# A nanobody against the bulb-type lectin domain of At1g61610

The target was the bulb-type lectin domain of At1g61610, a putative G-type lectin S-receptor-like serine/threonine-protein kinase from Arabidopsis thaliana.

Target sequence: SNSFTRNHTIREGDSLISEDESFELGFFTPKNSTLRYVGIWYKNIEPQTVVWVANREKPLLDHKGALKIADDGNLVIVNGQNETIWSTNVEPESNNTVAVLFKTGDLVLCSDSDRRKWYWES

Starting nanobody: EVQLVESGGGLVQPGRSLTLSCAASGFTVSSYIMGWYRQAPGKQRELVAAIVKSTGMSADSVKGRFTISRDNAKNSIYLQMNSLRPEDTALYYCARLPEFDEDEDIVWGQGTQVTVSS

Modelled complex:
């Protein structure tokens, strides 16, 4: 799947894959680290080549994080205690939003009813 | 030479506080992600706190009790440990962590022992 809405939560082991399977969004730990991040990387390139990281300034310290759409329609990362550690911090016209991973490697938060209406992009 | 030297460990009674220090040499602590790990006997080493730029974070097991901080003038990081419990007994390590896109190993200190016992 290349998108998700409020009824879905991305956790450890889950991912989004762009339609052409070039990019993957998920949780990762960098090679020589124990910190946990949400990022986008090239799906079929070794070694793992990360092109974007959401929570670079506030990494997760464990594997209990989740990426989800909050009640206000923002894309957020929460830790194991459901505290928000990263947010798109936008004001969507409604909370009916969708996060979409495009074949360009861009993650976009847009209106679910009108996907041409972009609220945020990576 | 890159070096991390921990200090401040010791024997303390439950409920008391202790401050660990980590003096860094050979690099500037403000330029790196820094962390505190601990290893209890028979357990794997676990991250208890990390600091990225000015933002400190603590693991769930110690949240509200342990706080990491940095003093750039002294090129040092600290771990303030409050409300200590017997299960906090461990060897505590200071560590320098790479960024997500760096090909460097974690740099470890030698560790300082904290023992929480009546």
């Amino acid at each position: 799947s290349n998108s998700f809405t409020r009824n879905h939560t991305i956790r450890e082991g889950d991912s989004l894959i762009s339609e052409d399977e070039s990019f993957e969004l998920g949780f990762f730990t960098p090679k020589n680290s124990t910190l946990r991040y949400v990022g986008i990387w090239y799906k079929n390139i070794e070694p793992q080549t990360v092109v974007w990281v959401a929570n670079r300034e506030k990494p997760l310290l464990d594997h209990k994080g989740a990426l989800k759409i909050a009640d206000d329609g923002n894309l957020v990362i929460v830790n194991g205690q459901n505290e928000t550690i990263w947010s798109t911090n936008v004001e969507p016209e409604s909370n009916n939003t969708v996060a979409v991973l495009f074949k360009t490697g861009d993650l976009v938060l847009c209106s679910d009813s009108d996907r041409r209406k972009w609220y945020w992009e990576s | 030479e890159v070096q991390l030297v921990e200090s401040g460990g010791g024997l303390v009674q439950p409920g008391r506080s202790l401050t660990l220090s980590c003096a860094a040499s050979g690099f500037t602590v403000s330029s790196y992600i820094m962390g505190w790990y601990r290893q209890a006997p028979g357990k794997q080493r676990e991250l208890v706190a990390a600091i990225v730029k000015s933002t400190g974070m603590s693991a769930d097991s110690v949240k509200g009790r342990f706080t990491i901080s940095r003093d750039n003038a002294k090129n040092s990081i600290y771990l303030q440990m409050n409300s200590l419990r017997p299960e906090d007994t461990a060897l505590y390590y200071c560590a320098r962590l790479p960024e997500f896109d760096e090909d460097e190993d974690i740099v470890w200190g030698q560790g300082t022992q904290v023992t929480v016992s009546s």

The site was mostly loop, including target Pro30 to Leu35 and Arg56 to Asp62, with a hydrophobic patch around Phe28, Tyr37, Val50 and Val53. Numbering is sequential along each chain and follows no antibody scheme.

Nothing was measured: all structures were predicted, and all outcomes inferred from them. Each design edited the parent sequence, meaning the best nanobody so far, and was compared with it.

## Design 1

The edits p.Phe100Glu and p.Asp105Pro fell in CDR3, where Phe100 lay against the target's hydrophobic patch and Arg56, and Asp105 grazed target Asn32. The pair was predicted to be neutral and was not kept. Glu100 lost target Phe28 and Val50 but formed a salt bridge with Arg56, which may have compensated.

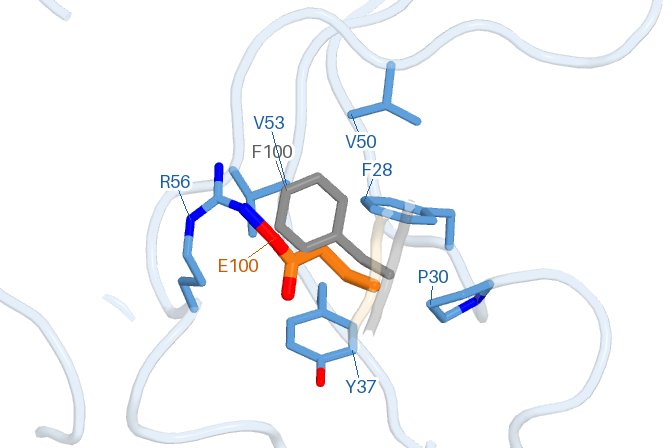
The p.Phe100Glu edit, old side chain gray and new orange, with target Phe28, Pro30, Tyr37, Val50, Val53 and Arg56 in blue. Dashes in these pictures mark polar contacts in a single prediction; only those that persist from model to model count as bonds in the text.

## Design 2

Here p.Phe100Met replaced the same ring, while p.Met57Trp changed a CDR2 residue lying across target Lys58, Pro59 and Leu61. The modelled interface deteriorated. Trp57 kept those partners and hydrogen-bonded to the Pro59 backbone, while Met100 traded target Phe28 and Val50 for Pro30. Either edit could have been responsible.

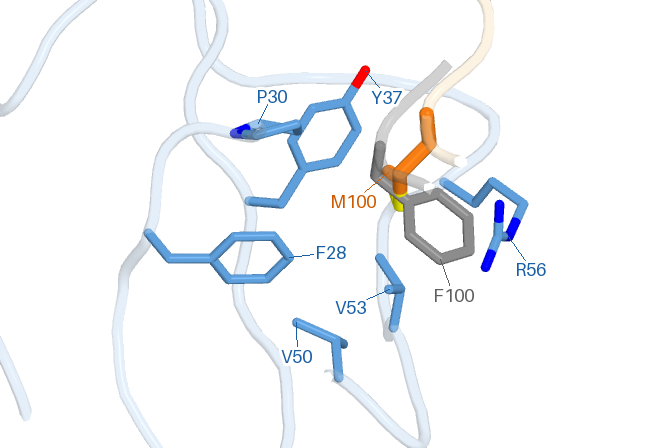
The p.Phe100Met edit among target Phe28, Pro30, Tyr37, Val50, Val53 and Arg56.

## Design 3

With p.Met57Ala, the side chain spanning target Lys58, Pro59 and Leu61 was shortened, and p.Ile106Pro altered a CDR3 contact with target Asn32. The calculation strongly disfavored the combination. No reliable binding pose emerged, leaving no contacts to interpret.

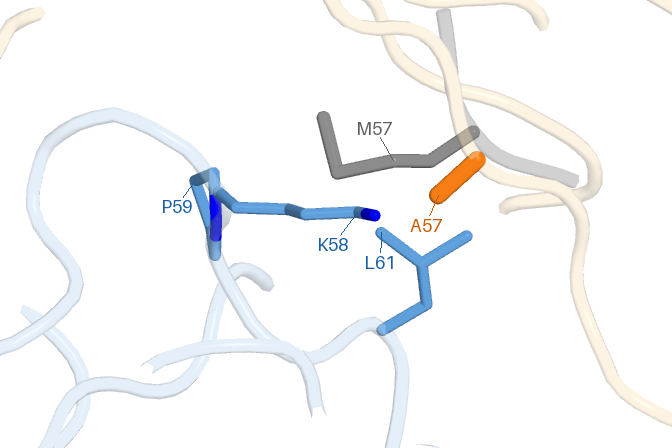
The p.Met57Ala edit beside target Lys58, Pro59 and Leu61.

## Design 4

The edit p.Met57Tyr put a ring at that same CDR2 contact, and p.Asp105Leu changed the residue skirting target Asn32. Together they were predicted to be strongly deleterious. Tyr57 reached only target Leu61, and binder Lys53 lost its salt bridge to target Glu57. Binder Leu47 and Thr55 also lost contacts, suggesting that the rigid ring unsettled its surroundings.

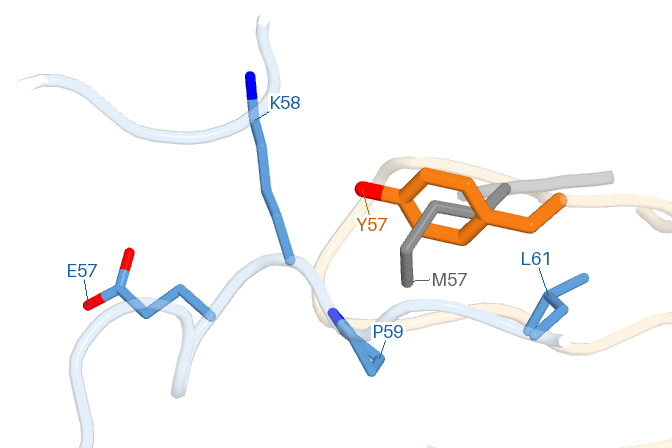
The p.Met57Tyr edit with target Glu57, Lys58, Pro59 and Leu61.

## Design 5

On its own, p.Asp105Thr altered the marginal contact with target Asn32. The modelled interface was about as good as before, and the parent sequence stayed. Thr105 remained peripheral, and new contacts elsewhere, including a salt bridge from binder Glu99 to target Arg56, brought no evident benefit.

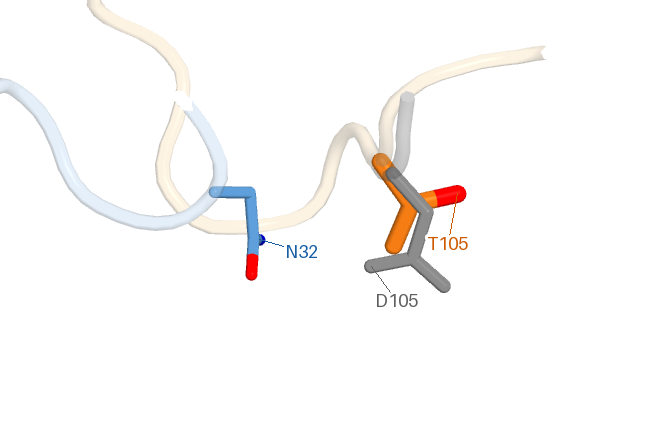
The p.Asp105Thr edit near target Asn32.

## Design 6

In CDR3, p.Leu97Ile reshaped a side chain resting on target Leu35. The calculation slightly favored it, and this became the parent sequence. Ile97 retained Leu35 and added target Ser33, which binder Ile106 now reached too. Branching nearer the backbone probably fitted this loop a little more closely.

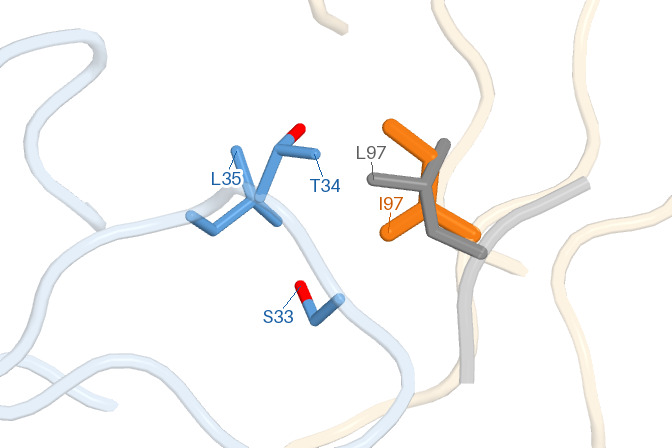
The p.Leu97Ile edit against target Ser33, Thr34 and Leu35.

## Design 7

The CDR1 edit p.Ser31Thr changed a residue with no persistent target contact. It was predicted to be neutral and was dropped. Thr31 found no partner either, as expected for a small change outside the interface.

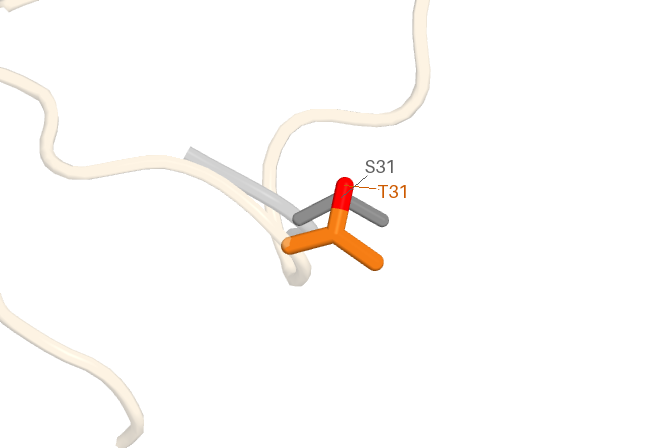
The p.Ser31Thr edit, with no target residue near enough to draw.

## Design 8

This design combined p.Met57Ala, over target Lys58, Pro59 and Leu61, with p.Asp103Tyr, at a CDR3 residue then only brushing target Asn32. The modelled interface deteriorated sharply. Tyr103 made a backbone hydrogen bond to Asn32, but Ala57 held only Leu61. A methyl group was probably too short to cover the loop.

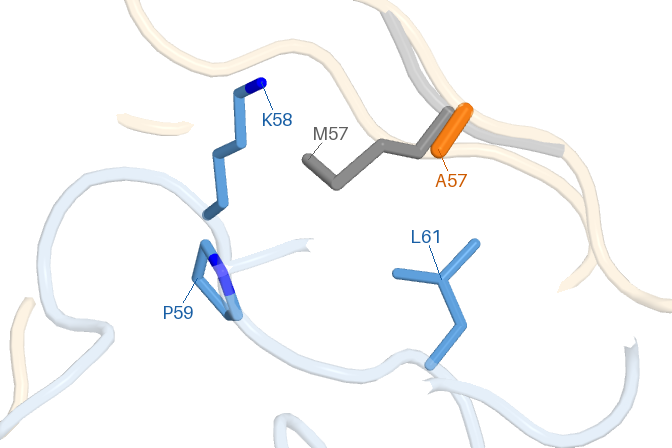
The p.Met57Ala edit facing target Lys58, Pro59 and Leu61.

## Design 9

The edits p.Glu99Asp and p.Phe100Val shortened CDR3 neighbors: Glu99 had no steady partner, and Phe100 now touched target Phe28, Pro30, Val53 and Arg56. The modelled interface improved, and both were carried forward. Val100 contacted target Phe28, Pro30, Tyr37, Val50 and Val53, while binder Asp99 and Asp101 each formed a salt bridge with Arg56. Valine may have filled the patch while leaving the arginine accessible to carboxylates, though neither edit was tested alone.

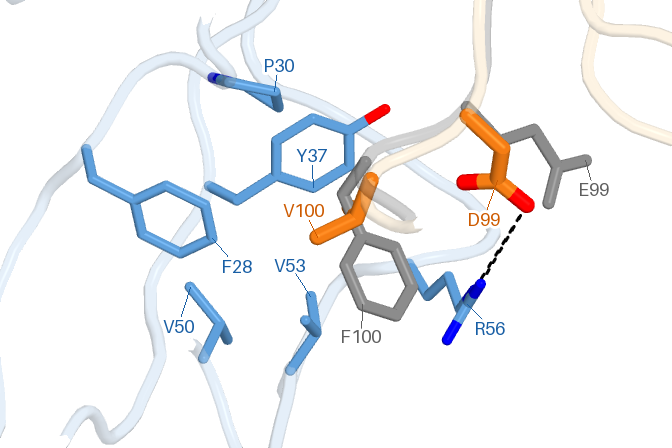
The p.Phe100Val and p.Glu99Asp edits with target Phe28, Pro30, Tyr37, Val50, Val53 and Arg56.

## Design 10

Further along CDR3 came p.Glu104Asp and p.Asp105Pro. Glu104 had a backbone hydrogen bond to target Asn32, which Asp105 scarcely reached. Predicted to be slightly beneficial, both entered the parent sequence. The contacts were unchanged and did not explain the gain, although proline might have stiffened the loop.

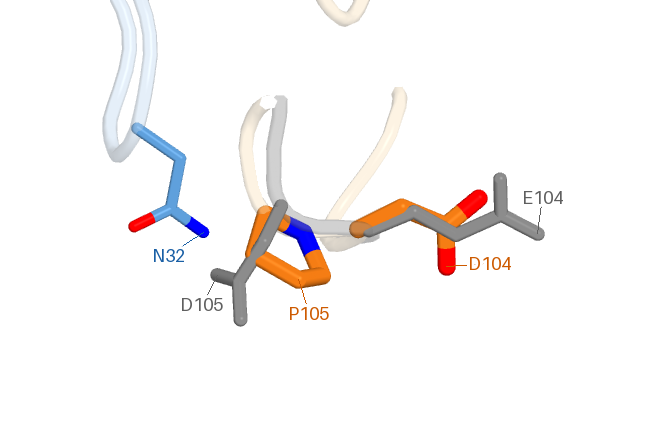
The p.Glu104Asp and p.Asp105Pro edits beside target Asn32.

## Design 11

Here p.Met57Val replaced the methionine on target Lys58, Pro59 and Leu61, and p.Pro98Ile the CDR3 proline against target Asn32. The pair was heavily disfavored by the calculation. Val57 missed Pro59, Ile98 only skimmed target Asn32 and Ser33, and binder Asp104 lost its hydrogen bond. Shorter reach and an altered CDR3 backbone may both have contributed.

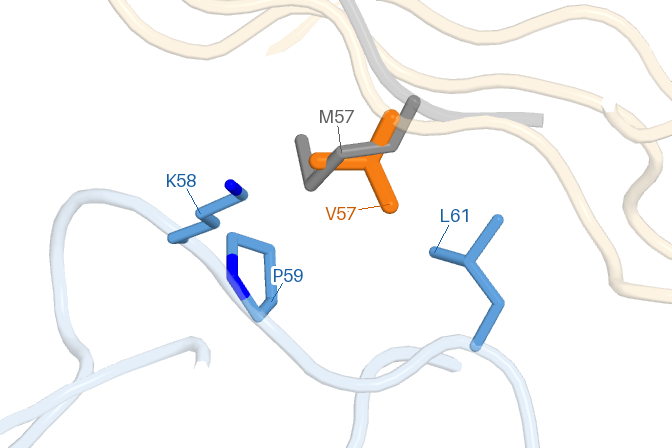
The p.Met57Val edit with target Lys58, Pro59 and Leu61.

## Design 12

The edits p.Asp99Met and p.Asp101Trp removed both carboxylates paired with target Arg56. They were predicted to be deleterious. Met99 had no lasting contact, while Trp101 settled against target Val50, Trp52 and Val53. The added hydrophobic contact apparently could not offset the lost salt bridges and the loss of CDR2 contact with target Lys58.

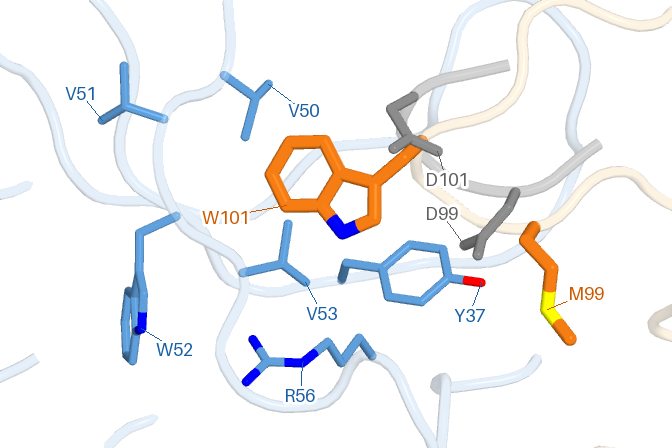
The p.Asp101Trp and p.Asp99Met edits with target Tyr37, Val50 to Val53, and Arg56.

## Design 13

Alone, p.Ile97Asn introduced a polar amide where isoleucine had met target Ser33 and Leu35. The modelled interface deteriorated greatly. Asn97 kept Leu35 and hydrogen-bonded to the target Thr34 backbone, but lost Ser33, while binder Asp104 lost its bond to target Asn32. The new bond probably repaid too little of the cost of burying an amide.

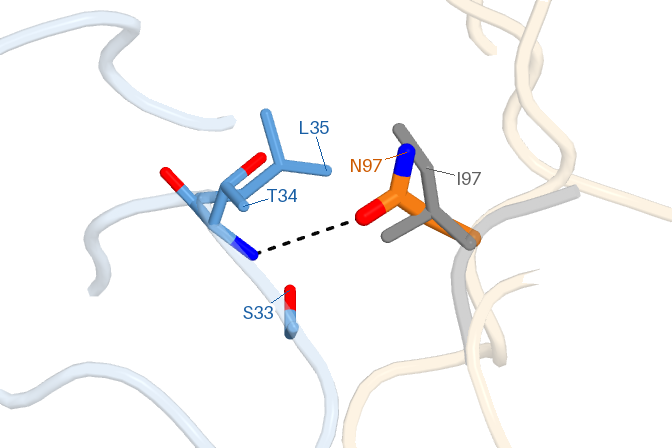
The p.Ile97Asn edit against target Ser33, Thr34 and Leu35.

## Design 14

In CDR2, p.Thr55Asp changed a residue touching target Lys58. The calculation was indifferent, and the edit was not retained. Despite its complementary charge, Asp55 made no stable contact, suggesting that the threonine had contributed little.

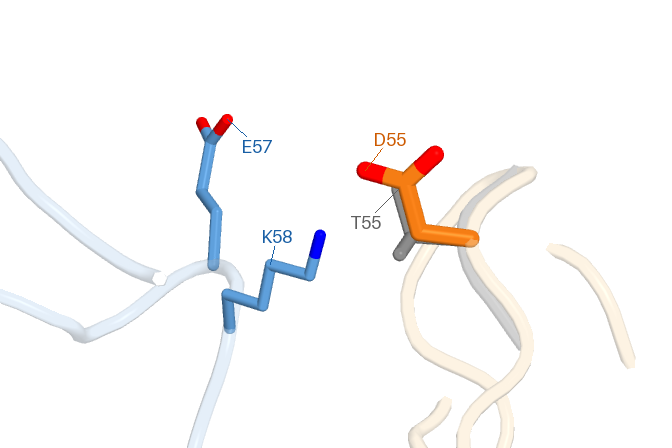
The p.Thr55Asp edit near target Glu57 and Lys58.

## Design 15

The edit p.Ser58Phe enlarged a CDR2 residue at the fringe of target Leu61. It was predicted to be slightly deleterious. Phe58 still only grazed Leu61, and binder Asp104 lost its hydrogen bond, so the extra bulk seemed to buy no useful packing.

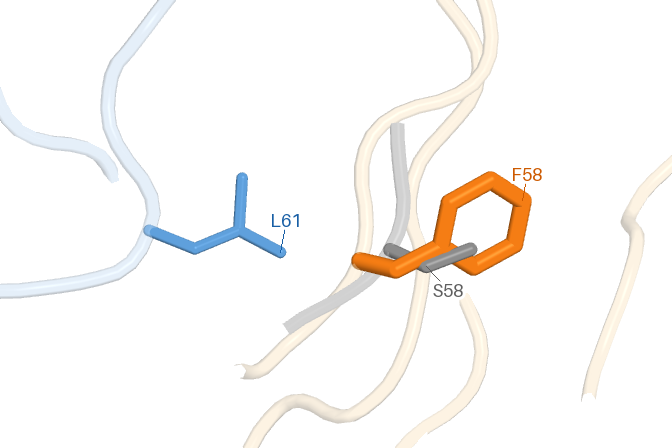
The p.Ser58Phe edit beside target Leu61.

## Design 16

Together, p.Asp99Ala and p.Val100Glu moved a negative charge from a partner of target Arg56 to the position on the hydrophobic patch. The calculation disfavored this. Glu100 paired with Arg56 but lost target Phe28 and Val50, Ala99 had no steady partner, and binder Asp101 lost its salt bridge. Glutamate seemingly could not serve both arginine and patch as well as separate residues had.

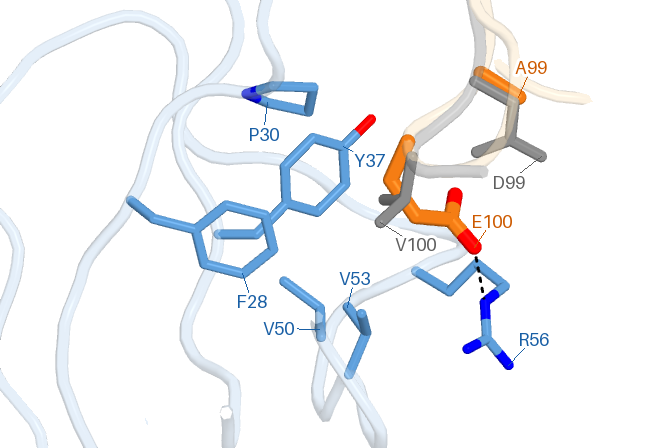
The p.Val100Glu and p.Asp99Ala edits with target Phe28, Pro30, Tyr37, Val50, Val53 and Arg56.

## Design 17

The edits p.Thr55Lys and p.Met57Ile changed residues that shared target Lys58, with Met57 also covering Pro59 and Leu61. The modelled interface deteriorated slightly. Ile57 preserved the methionine's partners, which perhaps limited the damage, while Lys55 merely brushed target Glu57.

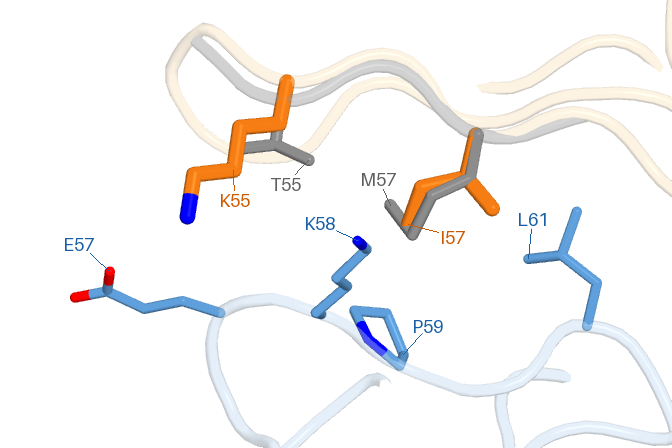
The p.Met57Ile and p.Thr55Lys edits with target Glu57, Lys58, Pro59 and Leu61.

## Design 18

Here p.Asp99Tyr replaced a salt-bridge partner of target Arg56, and p.Asp104Asn a residue with a backbone hydrogen bond to target Asn32. The combination was predicted to be deleterious. Asn104 kept that bond, but Tyr99 hardly reached Arg56, and CDR2 lost target Lys58. The missing salt bridge was a plausible cause.

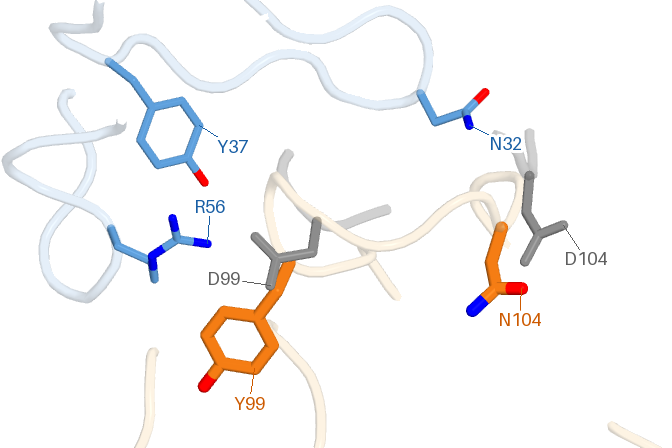
The p.Asp99Tyr and p.Asp104Asn edits with target Asn32, Tyr37 and Arg56.

## Design 19

The edits p.Asp99Trp and p.Val100Met enlarged the residues facing target Arg56 and the hydrophobic patch. They were disfavored by the calculation. Met100 kept the valine's partners and added Arg56, while Trp99 leaned on target Glu57. The lost salt bridge, and CDR2 again leaving target Lys58, probably outweighed these additions.

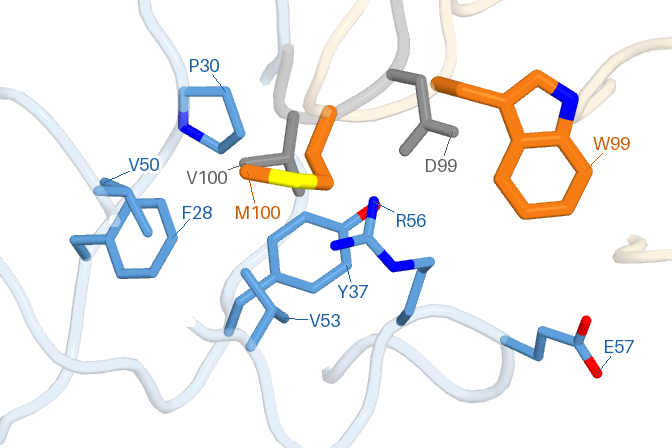
The p.Val100Met and p.Asp99Trp edits with target Phe28, Pro30, Tyr37, Val50, Val53, Arg56 and Glu57.

## What the predictions favored

Design 10 was the best overall, carrying p.Leu97Ile, p.Glu99Asp, p.Phe100Val, p.Glu104Asp and p.Asp105Pro. Its interface was confidently modelled, and the calculation strongly favored it over the starting nanobody.

Final sequence: EVQLVESGGGLVQPGRSLTLSCAASGFTVSSYIMGWYRQAPGKQRELVAAIVKSTGMSADSVKGRFTISRDNAKNSIYLQMNSLRPEDTALYYCARIPDVDEDDPIVWGQGTQVTVSS

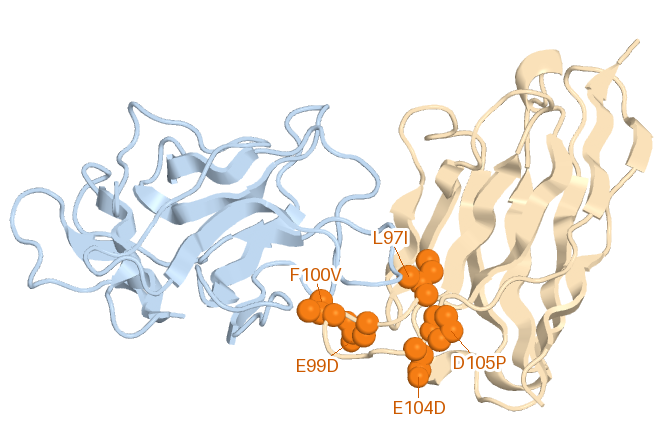
The final complex, target pale blue and binder pale orange, with side chains that differ from the start as orange spheres.

In CDR3, the predictions favored a branched hydrophobic residue at 97 against target Ser33 and Leu35, and a compact valine at 100 on the hydrophobic patch, flanked by aspartates pairing with target Arg56. Binder Pro98 and backbone hydrogen bonds at 103 and 104 held target Asn32.

In CDR2, they favored a long, flexible methionine at 57 across target Lys58, Pro59 and Leu61. Every design replacing it fared worse, less severely when the Pro59 contact survived, although each carried a second edit. Binder Lys53 and framework Tyr37 and Lys63 made polar contacts with target Glu57, Thr34 and Glu83, respectively, but were never varied. Binder positions 31, 55 and 105 tolerated the single edits tried.

The clearest thing to avoid was polar asparagine at binder position 97. On the evidence of paired edits, the predictions also argued against short or aromatic residues at 57, and against giving up the acidic residues that faced target Arg56.